A minibinder for a Calx-beta domain-containing protein

The binder covered a patch of beta strands and neighbouring loops on its target, a Calx-beta domain-containing protein from an unclassified Microcoleus. The strands displayed glutamates beside hydrophobic side chains, while one loop presented a run of valine, proline, glutamine, threonine, histidine and phenylalanine.

Target sequence: MAFILSSKEFWVAEGGKVRGAVLRKGDTSLREVVMLSTSARSAKPGVDYQHIEKEIEFLPGERQLDFDIQIYRDNQPEFQEEFAIQLLRVPQTHFGYAGQLEEPNIAIVKILDMDT

Starting binder, 94 residues: MSEEEILKEFFNFIKNYVRELAETPFSRESKYNLARIALENREDFLEGLKKEYGKEYPEAVKRIEALLEALKEAYEKDRENFLEDMLKVVEKEQ

In silico complex, binder last:
Amino acid sequence: MAFILSSKEFWVAEGGKVRGAVLRKGDTSLREVVMLSTSARSAKPGVDYQHIEKEIEFLPGERQLDFDIQIYRDNQPEFQEEFAIQLLRVPQTHFGYAGQLEEPNIAIVKILDMDT
Amino acid sequence: MSEEEILKEFFNFIKNYVRELAETPFSRESKYNLARIALENREDFLEGLKKEYGKEYPEAVKRIEALLEALKEAYEKDRENFLEDMLKVVEKEQ
């Protein structure tokens, strides 16, 4: 059983949204949780994009859970900005069994600066 | 490994869960939500233990049940200090 992101890269204009998914591969019979988190690169959380740190809970039978991330508009000319989305493991909730992270477990979001 | 050893492993598993949660770099809000999800899952977990091992190892099952109830109470009592309170529960279980 493994968890991945739907893409390793997203391109989004200011004011738009990242639309992605967390996918579960293999056995789906258990309730499982992974953490979905944004991580700063050149873009600033809360200023350029919606920062998230969110538990993603798969109920039995669920294979795909969607997420979005708001990209904020600003009117300052900058270099192409980017941030990362990461899947992170949480403490094990099932005795003798743990889901794995597989690639892509990190995605780069590239923000298209529409202001000049 | 005997059934008694398996039941002991579940007991230690619960204690280790709380210790590991405390050590994660996640926000306190995320830890609170993760603990809630884990506690919501405990009833099905305990029911399975009782069904499988309740006759042969009733005292071990009782201790696991008591630990889970003490953790639930600690979690519910004080949102601001839930993690410290849950840690106290698992560290005093000797």

The binder's first helix lay against the target loop from Pro91 to Phe95. A connecting loop reached target Met35 and Glu53, and the second helix ran across the strands toward target Arg31. Every structure and outcome here was computed, so each is a plausible estimate and none is a measurement. Each step altered the best binder so far, called the template.

The first step, p.Tyr17Phe in the first helix, scored about level with the starting design. Tyrosine had rested on target Pro91, and phenylalanine kept that contact while also reaching Thr93. The two differ only by a hydroxyl group, which appeared to contribute little here. The template stayed as it was.

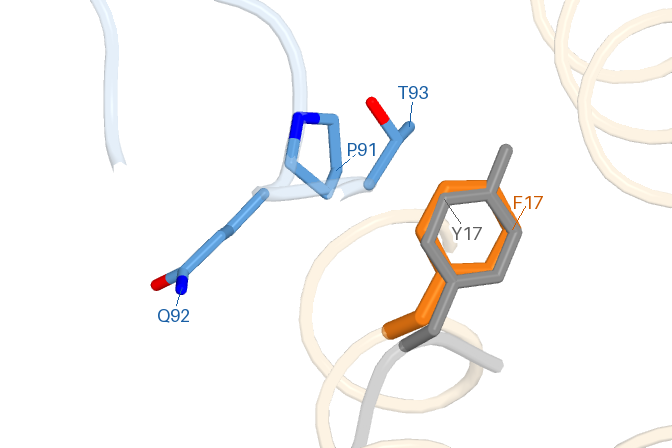
The p.Tyr17Phe change, with the old side chain in gray, the new one in orange, and target Pro91, Gln92 and Thr93 in blue. Only one of the repeated predictions is pictured each time, with dashes for its possible hydrogen bonds; the text counts only contacts that most of the models share.

Together, p.Glu9Asp in the first helix and p.Leu34Val in the second scored far below the template. Binder Glu9 had lain against target Phe95, and binder Leu34 against target Met35 and Val90. The variant could not be placed reliably on the target. Both changes shortened a side chain and may have cost packing, but neither could be blamed alone.

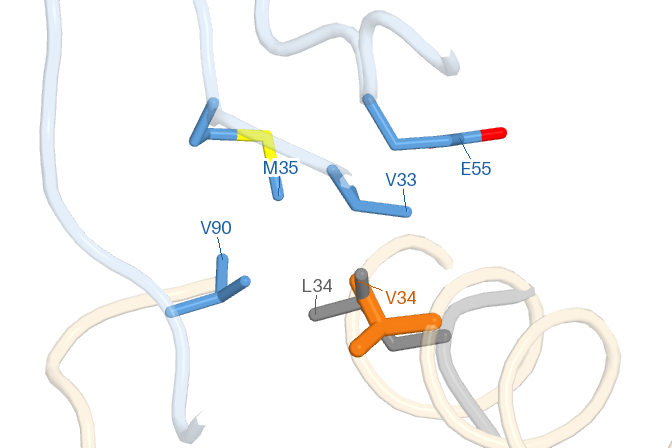
The p.Leu34Val change beside target Val33, Met35, Glu55 and Val90.

With p.Ile37Glu in the second helix, the design was predicted to bind far more weakly. Isoleucine had covered target Val33 and Glu57, and no dependable arrangement emerged for its replacement. A likely explanation is that glutamate removed hydrophobic cover from the valine while bringing one negative charge close to another.

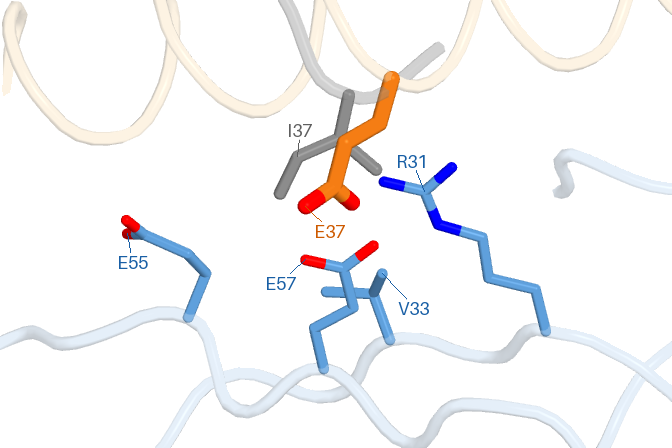
The p.Ile37Glu variant laid onto the template's pose, with target Arg31, Val33, Glu55 and Glu57.

One helical turn along, p.Asn41Asp scored above the template and was carried forward. Both side chains only grazed target Arg31, Thr93 and His94, so direct contacts did not explain the gain. Aspartate has nearly the shape of asparagine but carries a negative charge, which may have suited the nearby arginine even at a distance.

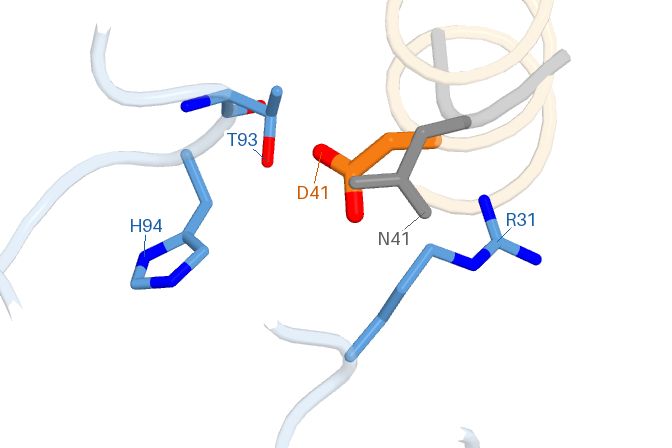
The p.Asn41Asp change near target Arg31, Thr93 and His94.

The change p.Ala38Gly, also in the second helix, scored below the new template. Neither residue made more than glancing contact with target Thr93. Elsewhere, target Arg31 gained a salt bridge with binder Glu40 and lost one with binder Asp44. Glycine's flexibility may have loosened the helix in this template, although the contacts gave no clear cause.

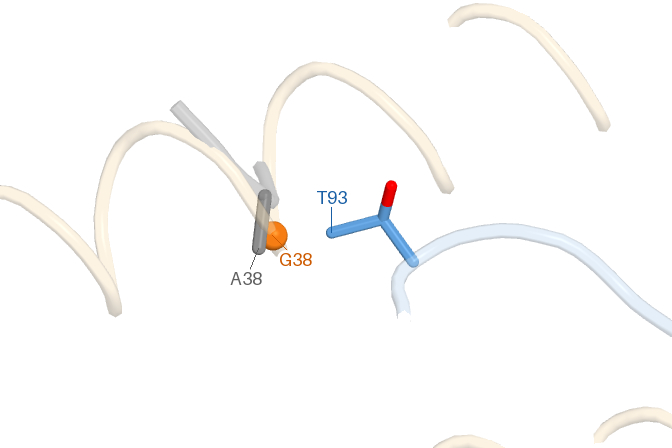
The p.Ala38Gly change beside target Thr93.

Tried with binder Asp41 in place, p.Tyr17Phe left predicted binding essentially unchanged. The ring kept tyrosine's contacts with target Pro91 and Gln92 and added Thr93, while binder Phe13 shifted from target Thr93 to Gln92. Contacts could evidently rearrange around this loop without a net benefit, and the change was not kept.

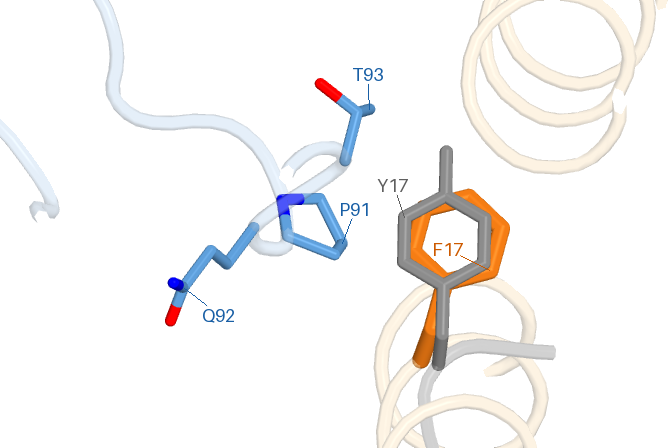
The p.Tyr17Phe change against target Pro91, Gln92 and Thr93.

Near the start of the second helix, p.Ser30His scored far below the template. Serine had formed hydrogen bonds to both the backbone and the side chain of target Glu53. The variant had no trustworthy placement. Histidine can form hydrogen bonds too, but its ring probably could not fit where the small hydroxyl had sat.

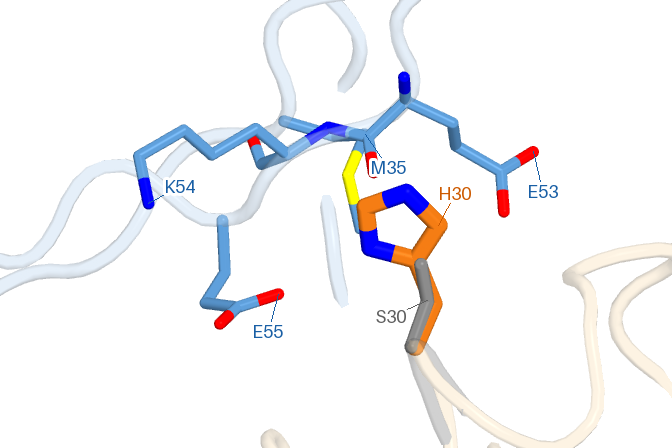
The p.Ser30His variant overlaid on the template's pose, with target Met35, Glu53, Lys54 and Glu55.

In the connecting loop, p.Phe26His made predicted binding much weaker. Phenylalanine had nestled among target Met35, Glu53, Leu88 and Val90, a largely hydrophobic group. The variant's position on the target was uncertain. Histidine is smaller and more polar, so keeping an aromatic ring was apparently not enough for this patch.

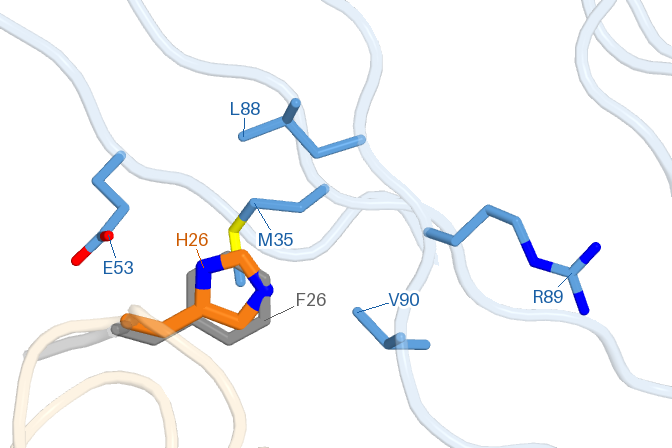
The p.Phe26His change among target Met35, Glu53, Leu88, Arg89 and Val90.

A design carrying p.Arg42Phe in the second helix was predicted to bind more tightly and became the template. Arginine had only brushed target Thr93, His94 and Phe95, whereas phenylalanine settled against Thr93. Binder Glu9 and Phe10 also gained contact with target Phe95. Replacing a flexible, charged chain with a rigid, nonpolar ring may have helped both helices close around the target loop.

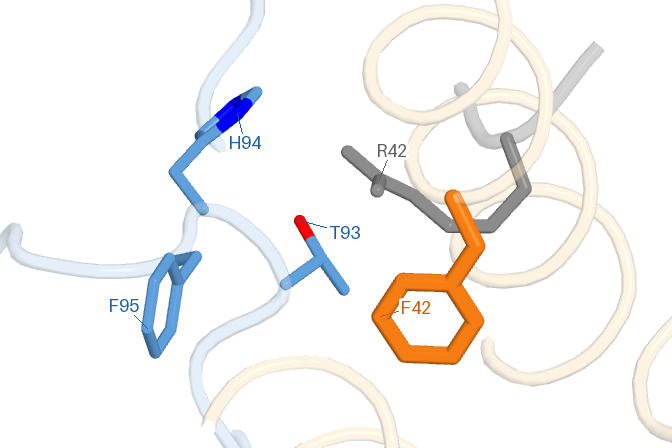
The p.Arg42Phe change near target Thr93, His94 and Phe95.

The next step, p.Glu40Asn in the same helix, scored about the same as the template and was set aside. Glutamate had formed a salt bridge with target Arg31, which asparagine scarcely reached. That bridge seemed dispensable, as often happens when water competes for the charged groups.

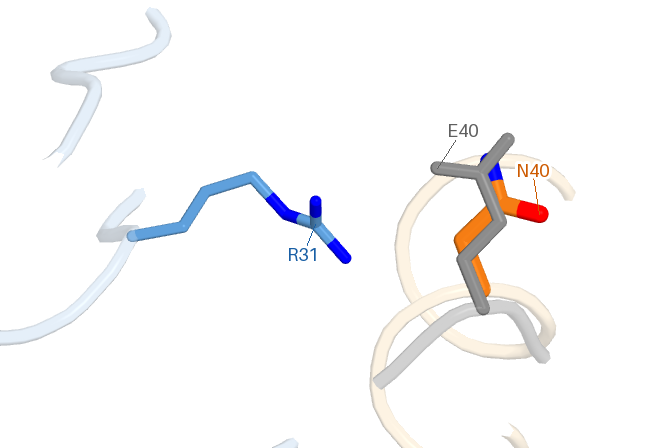
The p.Glu40Asn change beside target Arg31.

With p.Ala38Gln, the design scored far below the template. Alanine by now sat snugly against target Thr93, and the glutamine variant yielded no reliable complex. The longer side chain probably had trouble fitting between the binder helix and the target loop.

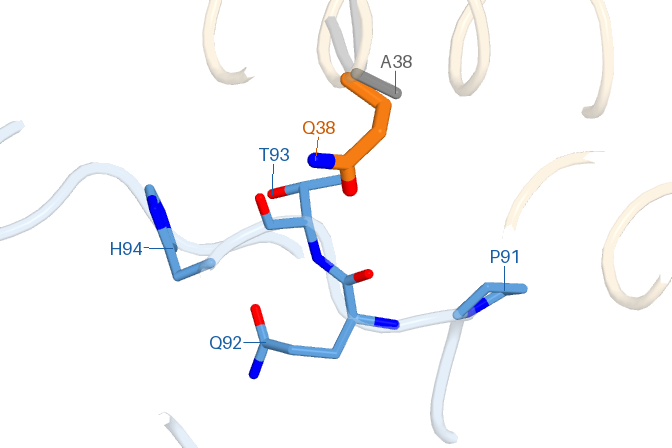
The p.Ala38Gln variant laid onto the template's pose, with target Pro91, Gln92, Thr93 and His94.

Combining p.Tyr17Phe with p.Phe45Gln in the second helix scored above the template, and both changes were carried forward. The ring at binder position 17 touched target Pro91 and Thr93 before and after. At binder position 45, packing against target Phe95 gave way to hydrogen bonds with the backbone of Thr93 and Phe95. A glutamine amide is well suited to pairing with a loop's exposed backbone. Since p.Tyr17Phe had been neutral on earlier templates, glutamine was the likelier source of the gain, though this step did not separate them.

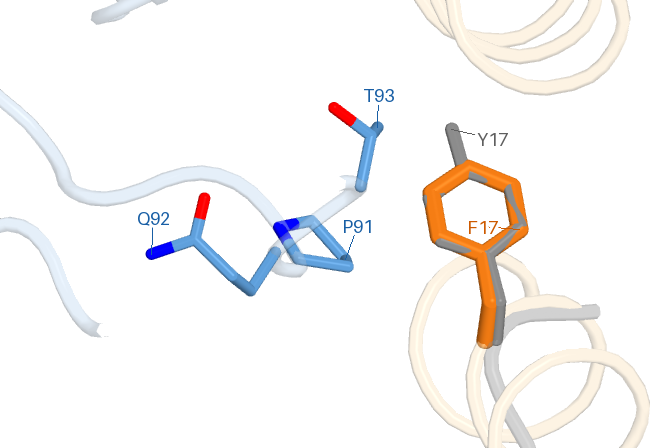
The p.Tyr17Phe change with target Pro91, Gln92 and Thr93.

The pair p.Phe13Leu, in the first helix, and p.Phe42Asp was predicted to bind more weakly. Leucine still touched the same target stretch, Gln92 through Phe95, but aspartate gave up the close contact with target Thr93. Binder Phe10 also lost contact with target Phe95. Removing either ring could have thinned the packing around the loop, and their separate effects remained unknown.

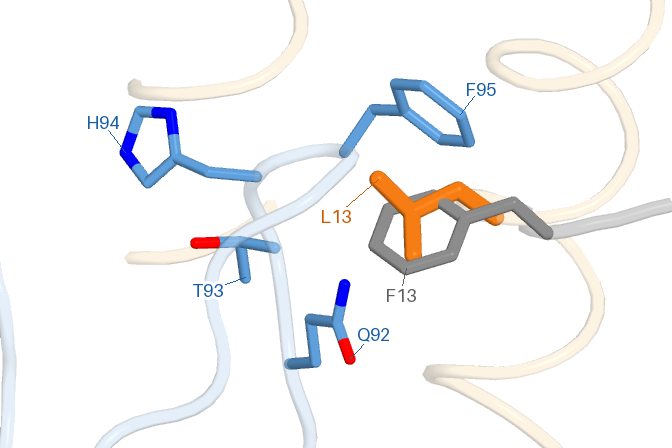
The p.Phe13Leu change along target Gln92, Thr93, His94 and Phe95.

On its own, p.Gln45Leu scored far below the template. Leucine leaned on target Phe95, as the original phenylalanine had, but could not reproduce glutamine's hydrogen bonds to the backbone of target Thr93 and Phe95. This supported the inference that the position benefited more from polar pairing than from hydrophobic contact.

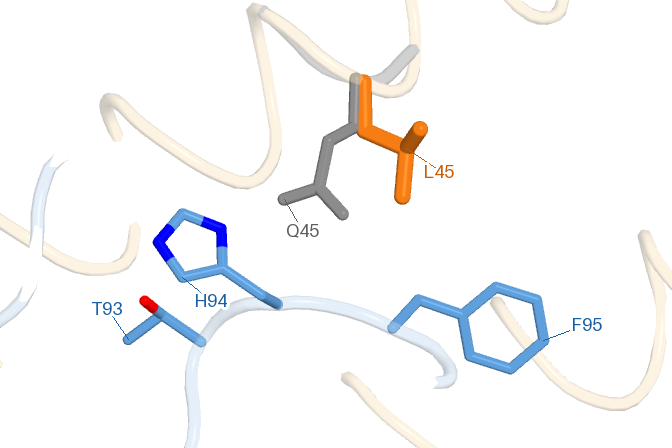
The p.Gln45Leu change beside target Thr93, His94 and Phe95.

Introducing p.Leu34Tyr weakened predicted binding. Leucine had rested on target Glu55 and Val90. Tyrosine reached target Val33, Val90, Pro91 and Thr93 and formed a hydrogen bond to the Pro91 backbone, while binder Thr24 lost its contact with that proline. The larger ring may have disturbed the surrounding fit, so a longer list of contacts did not mean a better design.

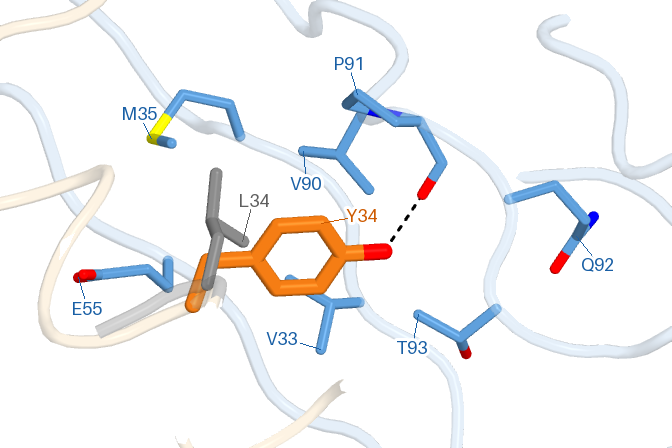
The p.Leu34Tyr change among target Val33, Met35, Glu55 and the loop from Val90 to Thr93.

The p.Ala38His variant scored below the template. Histidine kept alanine's contact with target Thr93 and added hydrogen bonds to that residue and to the Pro91 backbone. However, target Thr93 lost its packing with binder Phe17 and Phe42 and its hydrogen bond with binder Asp41. The bulky newcomer seemed to make its contacts at its neighbours' expense.

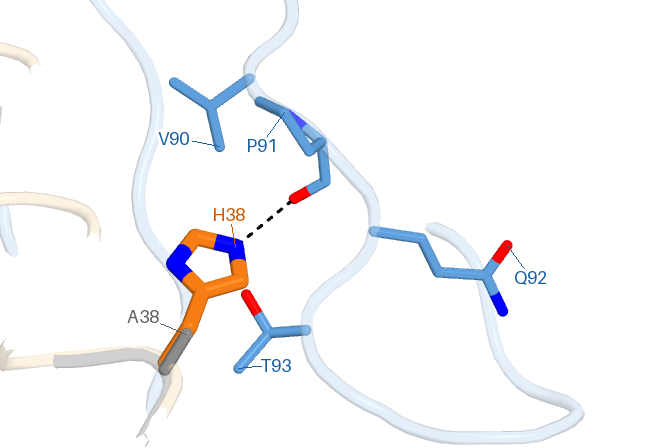
The p.Ala38His change near target Val90, Pro91, Gln92 and Thr93.

Repeated on this template, p.Ala38Gly made no appreciable difference to predicted binding and was not adopted. Alanine's close contact with target Thr93 dwindled to a light touch. Glycine had been costly earlier, so the changes adopted since may have made the interface more tolerant of a missing methyl group.

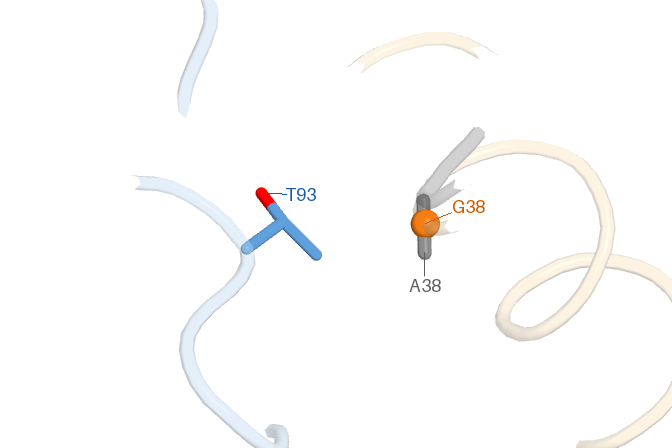
The p.Ala38Gly change next to target Thr93.

In the first helix, p.Phe10Trp scored on a par with the template. Both rings lay against target Phe95. There appeared to be room for the larger one but no reward for it, and phenylalanine stayed.

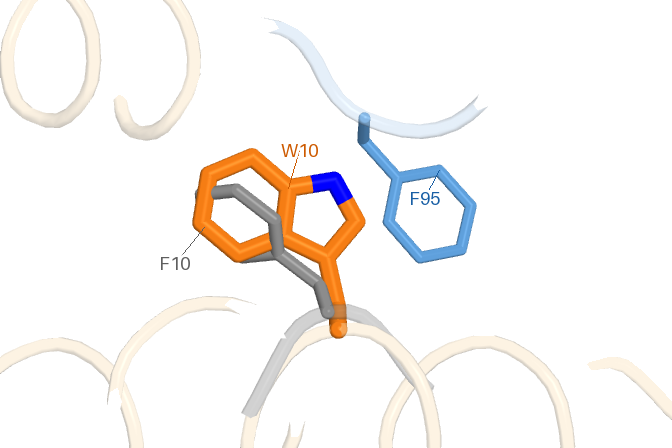
The p.Phe10Trp change against target Phe95.

With p.Leu34Pro, the design was predicted to bind far more weakly. Leucine had been in contact with target Glu55 and Val90, and the variant could not be positioned with any certainty. Proline has less reach and lacks the backbone hydrogen that a helix uses, so it probably harmed both the packing and the helix itself.

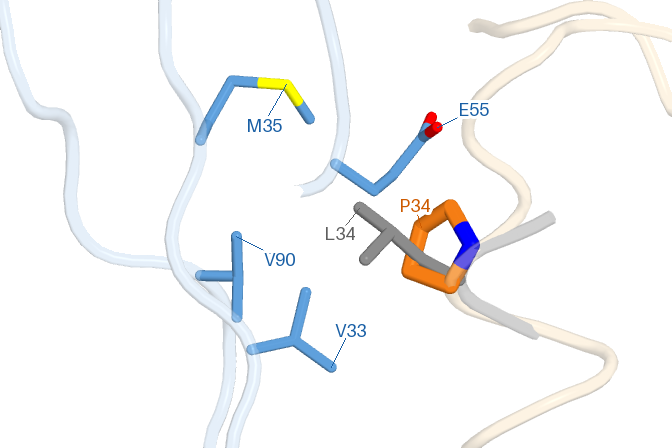
The p.Leu34Pro variant overlaid on the template's pose, with target Val33, Met35, Glu55 and Val90.

The best design overall carried p.Tyr17Phe, p.Asn41Asp, p.Arg42Phe and p.Phe45Gln. It scored far above the starting design, and its interface was predicted with confidence.

Final binder: MSEEEILKEFFNFIKNFVRELAETPFSRESKYNLARIALEDFEDQLEGLKKEYGKEYPEAVKRIEALLEALKEAYEKDRENFLEDMLKVVEKEQ

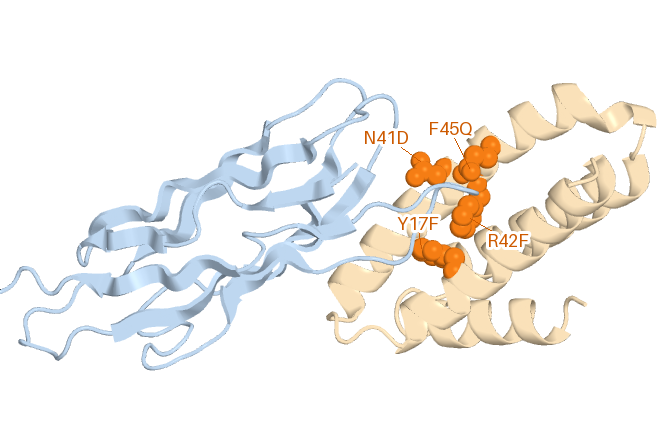
The whole final complex, with the target in pale blue, the binder in pale orange, and the side chains that differ from the start as orange spheres.

Against the target's strands, the predictions favored well-fitted hydrophobic side chains and a small polar anchor. Binder Phe26 covered target Met35, Leu88 and the adjoining Val90, binder Leu34 also met target Val90, and binder Ile37 covered target Val33. Binder Ser30 supplied hydrogen bonds to target Glu53 and Glu55 in the final model.

Around the target loop from Pro91 to Phe95, they favored aromatic rings at binder positions 13 and 42, although position 13 was never tested alone, and a small residue, preferably alanine, at 38. Binder Gln45 paired with the loop's backbone, and binder Asp41 ended with a salt bridge to target Arg31 and a hydrogen bond to target Thr93. There was latitude for phenylalanine or tryptophan at binder position 10, tyrosine or phenylalanine at 17, and glutamate or asparagine at 40.

The predictions argued against histidine at binder positions 26 and 30, tyrosine or proline at 34, a negative charge at 37, bulk at 38, and a purely hydrophobic side chain at 45. Overall, they favored keeping the fit on the strands while adding packing and hydrogen bonds around the target loop without crowding it.